A lone tyrosine lies among the many charged side chains of a helical site on our target, a bacterial coiled coil domain-containing protein. The binder is a nanobody of 124 residues, numbered sequentially along its chain rather than by an antibody scheme.

Target: MGPKENMGLKEAYLANREAELKEWDAKILQLEAKAEQAQAQVKIHYYEQLESLRAKQTSVREKLHELKQNSGAAWETLKIGLENAWHDLKGGLTSAAAKFK

Starting nanobody: QVQLQESGGGLVQAGGSLRLSCAASGRIRSIRFMGWFRQAPGKEREFVAAVARILGSTYYADSVKGRFTISRDNAKNTVFLQMNSLKPEDTAVYYCAGLRWVLPNGAEYEVDYWGKGTQVTVSS

Structure prediction before any mutation:
């Protein structure tokens, strides 16, 4: 039981978040495909939702990038911010999926 | 499974302009952004510009803002890079890329597909 277990916890957290982001990338691609095929009268509403999701996804990835560059107390504080942005993106995806009929 | 075909490279004098094109074919719905990277001799490949395939949002590296413009033809799955006010420092092989995601100004990204590249040479 050495220092590797502590480094492993932070690395595992980051790896799980990266894997989840890849899954969410796929869901957003599905929504983009639906918007691309939508009739003109609803397409603008779909694009508005997609722009909101892109902004939330960018926020999550910026915070994740920042988290990778930090440690100690800064890491713990940045993790809270990442988790807040994460929940915002997840809620946004659920809301957008409901609106893409 | 995406094929990327670049064109438009060449030799140009400093202050001049070039327009690069990249046509995408295959499973293009698997990419969210199309963009350009460049690699000068002895340097690492660097981000130049990207445009979101559906939303049309554009991102630029700081070194090219105001001089380069990325655009796309949605009907033909083609992207263009208009390069104005070219400098010798812009000399590089320019690569078209299909990206899964990219942060503003290219700080971090994930590229799934690369083109073969086209040479741009800017003489003084």
């Amino acid at each position: 039981m050495g220092p590797k277990e502590n480094m492993g916890l932070k690395e595992a957290y980051l790896a799980n978040r990266e894997a989840e982001l890849k899954e969410w990338d796929a869901k957003i691609l599905q929504l983009e495909a639906k918007a691309e095929q939508a009739q003109a009268q609803v397409k603008i509403h779909y694009y508005e939702q997609l722009e909101s999701l892109r902004a939330k996804q960018t926020s999550v990835r910026e915070k994740l990038h920042e988290l990778k560059q930090n440690s100690g107390a800064a890491w713990e504080t940045l993790k809270i911010g990442l988790e807040n942005a994460w929940h915002d993106l997840k809620g946004g995806l659920t809301s957008a999926a409901a609106k893409f009929k | 499974q995406v094929q990327l075909q670049e064109s438009g490279g060449g030799l140009v004098q400093a202050g001049g302009s070039l327009r690069l094109s990249c046509a995408a074919s295959g499973r293009i719905r698997s990419i969210r952004f199309m963009g350009w990277f460049r690699q000068a001799p002895g340097k690492e490949r660097e981000f130049v510009a990207a445009v979101a395939r559906i939303l049309g949002s554009t991102y630029y590296a700081d070194s090219v803002k105001g001089r380069f413009t990325i655009s796309r033809d949605n009907a033909k799955n083609t992207v263009f890079l208009q390069m104005n006010s070219l400098k010798p420092e812009d000399t590089a092989v320019y690569y078209c890329a299909g990206l899964r995601w990219v942060l503003p100004n290219g700080a971090e990204y994930e590229v799934d597909y690369w083109g073969k590249g086209t040479q741009v040479t800017v003489s003084s």

Every structure here is modelled, and every effect is judged from a computed rating of the interface rather than measured. Each step mutates the parent, meaning the best design so far.

## Step 1: Position 54

The binder's I54, in CDR2, packs against target E32, E36 and that tyrosine, Y47. What does I54E do to the strength of the complex? It is predicted to weaken it greatly. No reliable pose emerges, probably because a negative charge replaces a hydrophobic group beside two glutamates.

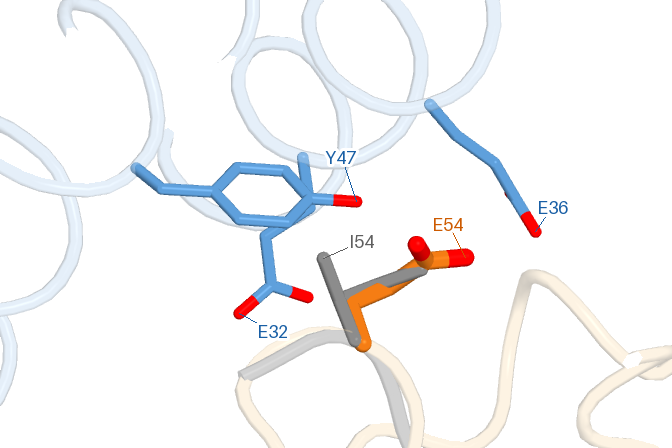
I54E laid onto the parent's pose near target E32, E36 and Y47, with the old side chain gray, the new one orange and target residues blue. In every panel, a dashed line is a polar contact in that particular model; a bond that most other predictions lack is treated as absent in the text.

## Step 2: Positions 29, 30 and 104

In CDR1, R29 forms a salt bridge with target E36 and S30 grazes target L29; in CDR3, P104 rests on target T58. What about R29L+S30Y+P104H and binding? The prediction is a severe impairment, with no dependable placement of the binder. Lost charge, added bulk or a loop loosened without its proline could each be responsible.

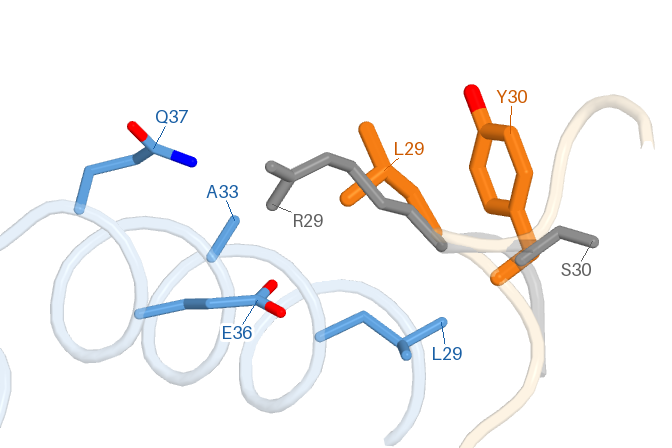
R29L and S30Y laid onto the parent's pose near target L29, A33, E36 and Q37.

## Step 3: Position 32

The binder's R32 makes salt bridges with target D25 and E32, packs on L29 and hydrogen-bonds to Q57. Could R32S boost affinity? Yes, it is predicted to, and this becomes the parent.

The serine hydrogen-bonds to target E32 and R54. The binder's W101 gains a hydrogen bond to target D25, its R29 packs on A33 and its L55 on E51, though its Y59 loses a bond to R54. A small residue may let the surrounding loops settle better than arginine does, for all its salt bridges.

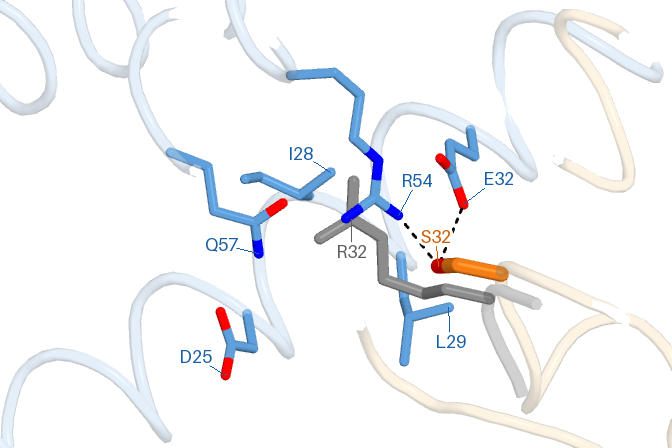
R32S with target D25, L29, E32, R54 and Q57.

## Step 4: Positions 30 and 32

The binder's S30 brushes target L29, while S32 bonds to target E32 and R54. Would you expect S30N+S32A to help engagement? Predicted engagement is about level, so the parent stays. The asparagine still only brushes target L29, and alanine gives up the hydrogen bonds. Smallness at binder position 32 may therefore matter more than the hydroxyl.

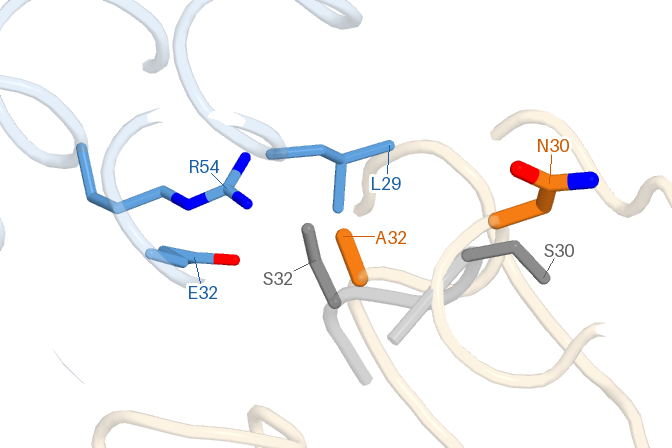
S32A and S30N with target L29, E32 and R54.

## Step 5: Position 53

The binder's R53 forms a salt bridge with target E36. What does R53H do to the complex? It weakens it sharply in the model. Histidine finds no stable contact, and the binder's R29 slips off target A33. Shorter and mostly uncharged, histidine seems a poor substitute for arginine opposite this glutamate.

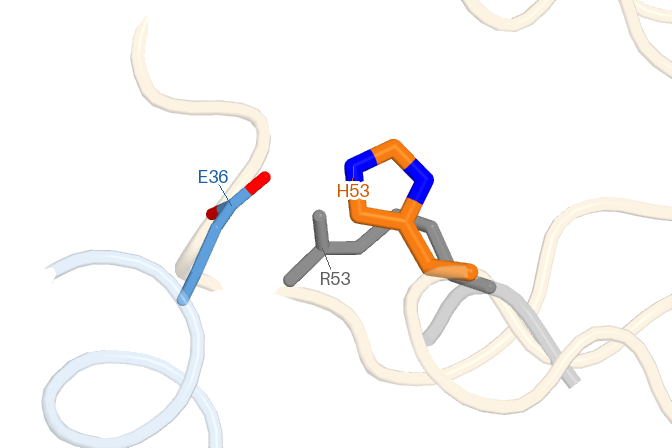
R53H with target E36.

## Step 6: Positions 29 and 32

The binder's R29 lies along target A33, E36 and Q37, pairing with E36, and S32 bonds to target E32 and R54. How does R29K+S32T affect binding? Predicted binding falls steeply, and no trustworthy pose remains. Both mutations look conservative. Threonine's branch might crowd a tight spot, but we cannot separate its effect from lysine's.

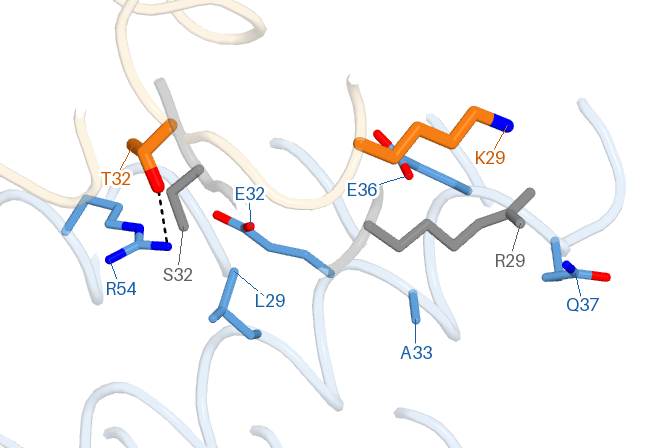
R29K and S32T with target L29, E32, A33, E36, Q37 and R54.

## Step 7: Positions 29, 30 and 32

Again the binder's R29 pairs with target E36, S30 skims L29, and S32 bonds to E32 and R54. Could R29S+S30D+S32R raise affinity? No, a large drop is predicted.

The new serine and aspartate make only glancing contact. Arginine recovers its salt bridges to target D25 and E32, while the binder's W101 loses its bond to D25. Since this reverses step 3, arginine is a likely contributor, though the other mutations may share the cost.

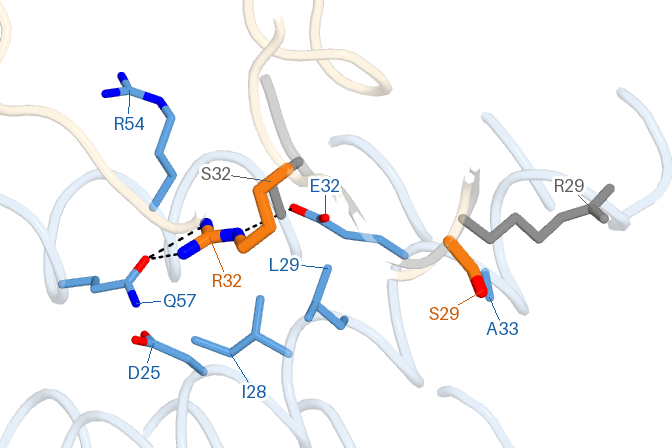
S32R and R29S with target D25, L29, E32, A33, R54 and Q57.

## Step 8: Positions 32 and 110

The binder's E110, in CDR3, forms a salt bridge with target K22 while lying near D25; S32 bonds to target E32 and R54. Should S32R+E110K help the binder engage? No, it is expected to hinder it badly, and the model finds no convincing pose. Lysine would face the like-charged K22, plausibly adding to the cost of arginine at binder position 32.

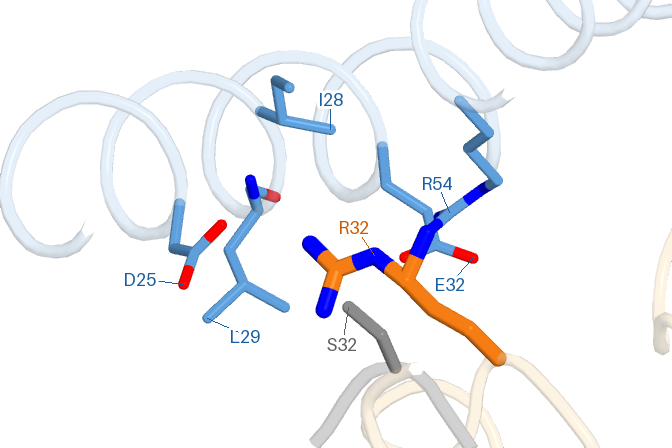
S32R with target D25, L29, E32 and R54.

## Step 9: Positions 32, 53 and 103

The binder's L103 packs on target T58, R61 and E62, R53 pairs with E36, and S32 bonds to E32 and R54. What does S32T+R53I+L103F do to the strength of the complex? The computed strength drops greatly, leaving no settled pose. Step 5 makes the loss of R53 a reasonable suspect, so this tells us little about phenylalanine itself.

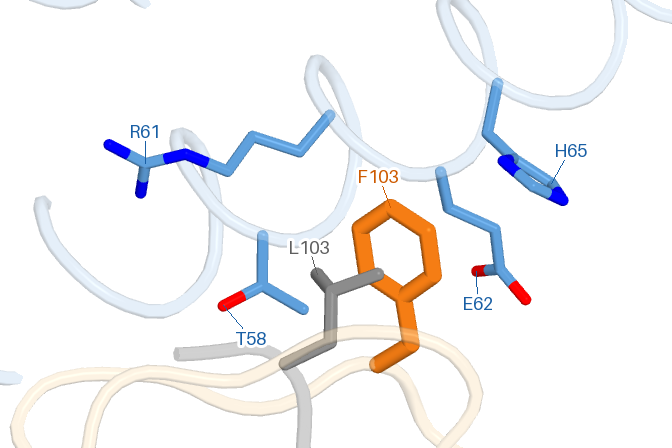
L103F with target T58, R61, E62 and H65.

## Step 10: Positions 30, 33 and 52

These binder residues do little: S30 grazes target L29, F33 grazes target R54, and A52 has no lasting contact. What about S30D+F33W+A52H and binding? Predicted binding improves, and all three mutations pass into the new parent.

Tryptophan packs on target R54. Histidine packs on target R54 and E32 and hydrogen-bonds to E32, while aspartate stays peripheral. The binder's Y59 regains its bond to R54 as S32 loses its own. Rings lie well against arginine's flat guanidinium group, which may explain the gain, although no mutation is tested alone.

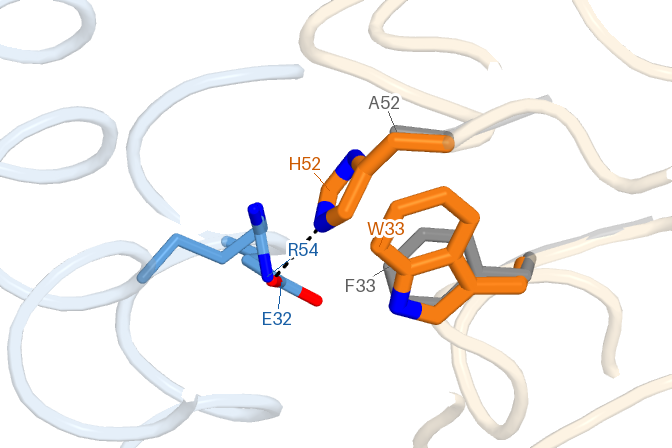
A52H and F33W with target E32 and R54.

## Step 11: Positions 29 and 107

The binder's R29 packs on target A33 and pairs with E36, while A107 just reaches target H65. Could R29S+A107V boost affinity? Yes, the model favors it, and it becomes the parent. Serine only skims target L29 and A33, and valine only skims H65, so the contacts do not explain the gain. The salt bridge from R29 appears dispensable in this setting.

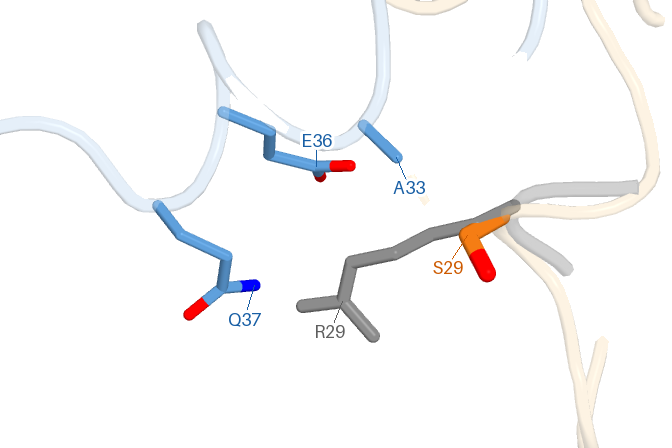
R29S with target A33, E36 and Q37.

## Step 12: Position 53

R53 now supplies the binder's remaining salt bridge to target E36. Would you expect R53N to help? It is predicted to hinder engagement. Asparagine holds no steady contact, and the binder's I54 takes over packing on target E32 from H52. As with histidine, the likely problem is too little reach and no positive charge.

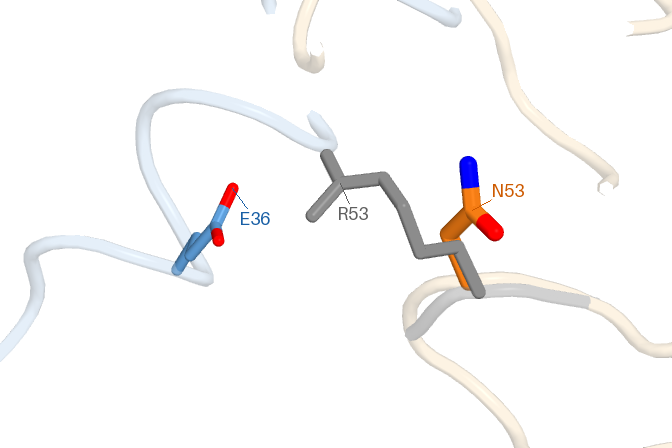
R53N with target E36.

## Step 13: Positions 31, 32 and 52

The binder's I31 brushes target L29, S32 bonds to target E32, and H52 contacts both E32 and R54. What does I31V+S32R+H52A do to the complex? It is predicted to weaken it considerably.

Valine and alanine make no stable contacts. Arginine again pairs with target D25 and E32, while the binder's R100 leaves D25 and L29 and approaches the like-charged K22. Arginine may be displacing CDR3, on top of the loss of histidine's contacts.

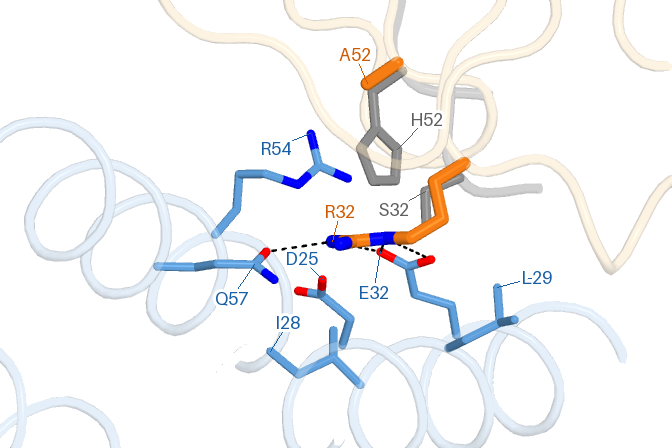
S32R and H52A with target D25, L29, E32, R54 and Q57.

## Step 14: Positions 32 and 55

The binder's L55 nestles against target Y47, L50, E51 and R54, and S32 bonds to target E32. How does S32P+L55A affect binding? The model shows a heavy loss.

Proline packs on target L29, but alanine scarcely reaches R54. The binder's W33 comes off target R54, and H52 off E32. Removing leucine probably leaves a hydrophobic patch uncovered, and proline may also distort CDR1.

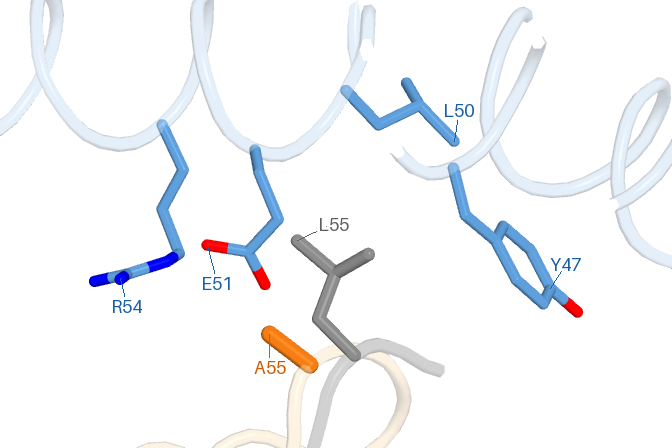
L55A with target Y47, L50, E51 and R54.

## Step 15: Positions 33 and 52

The binder's W33 and H52 both pack on target R54, and H52 also bonds to target E32. Could W33D+H52Q boost affinity? Predicted affinity stays about level, and the parent is kept. Aspartate forms a salt bridge with R54, and glutamine packs against it. This arginine seems to accept charge pairing about as well as aromatic packing.

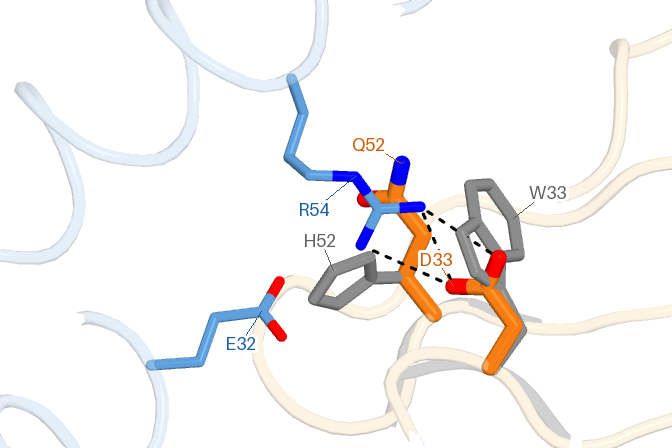
H52Q and W33D with target E32 and R54.

## Step 16: Positions 32 and 54

The binder's S32 bonds to target E32, and I54 packs on target E36 and Y47. Should S32V+I54L help engagement? No, the modelled engagement is poorer.

Valine only grazes target L29 and E32. Leucine packs on target E32 and E36 but misses Y47, and the binder's R100 loses its hold on D25 and L29. Either the branched valine or the lost tyrosine contact could be the cause.

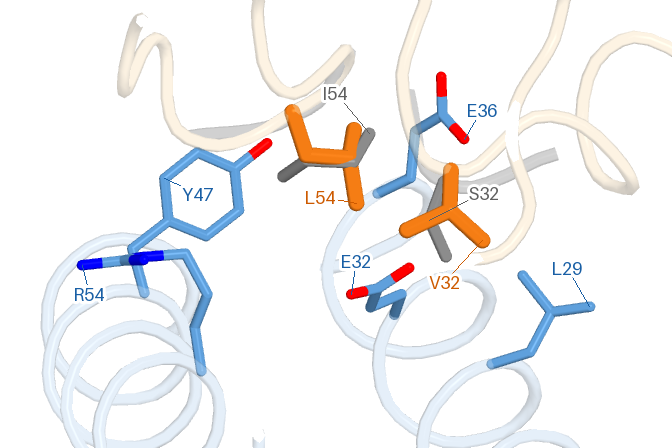
I54L and S32V with target L29, E32, E36, Y47 and R54.

## Step 17: Positions 59 and 100

The binder's Y59 lightly touches target T58, while R100 packs on target D25 and L29. What does Y59K+R100P do to the strength of the complex? It is predicted to weaken it greatly, with no credible pose. Proline removes a long contacting side chain and may bend CDR3, though lysine could contribute too.

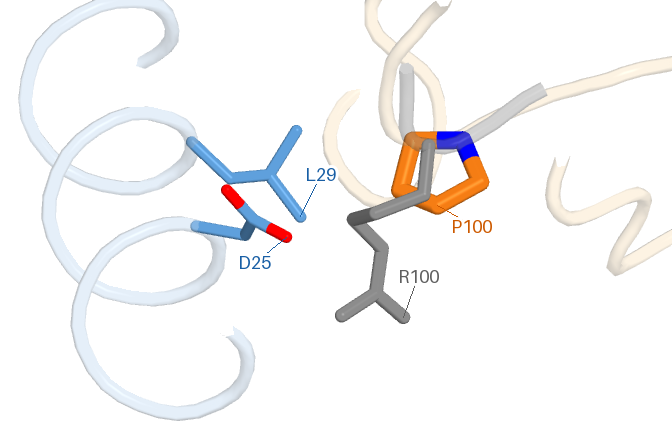
R100P laid onto the parent's pose near target D25 and L29.

## What the target wants

The best design comes from step 11 and carries R29S+S30D+R32S+F33W+A52H+A107V. Its interface is modelled with confidence, and its predicted binding is far better than at the start.

Final nanobody: QVQLQESGGGLVQAGGSLRLSCAASGRISDISWMGWFRQAPGKEREFVAAVHRILGSTYYADSVKGRFTISRDNAKNTVFLQMNSLKPEDTAVYYCAGLRWVLPNGVEYEVDYWGKGTQVTVSS

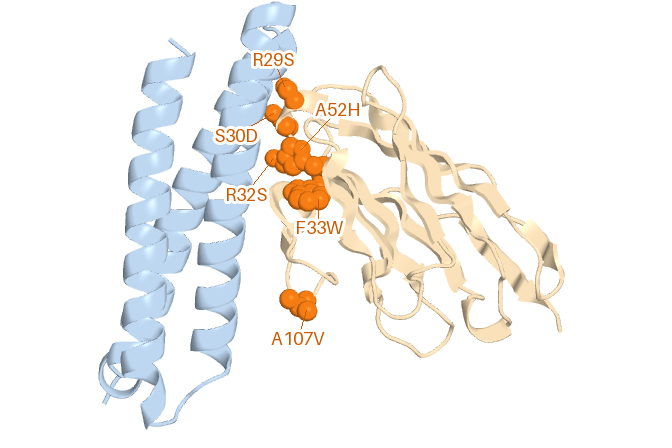
The final complex, with the target pale blue, the binder pale orange and side chains that differ from the start as orange spheres.

The predictions favor a small residue at binder position 32, serine or perhaps alanine, and arginine at 53 to pair with target E36. They favor hydrophobic I54 and L55 against the patch around target Y47. Target R54 is served by the binder's W33 and H52, or about equally by aspartate and glutamine together.

In CDR3, the favored design keeps R100 on target D25 and L29, and W101, L103 and P104 across target T58, R61 and E62. Its E108 and E110 pair with target K68 and K22. These contacts are less well tested, since none of these residues is mutated alone.

The predictions argue most directly against arginine at binder position 32, histidine or asparagine at 53, and glutamate at 54. Evidence from combined mutations also cautions against branched residues or proline at 32, alanine at 55, proline at 100 and lysine at 110. On this highly charged target, a salt bridge appears to help only when its side chain also fits among its neighbors.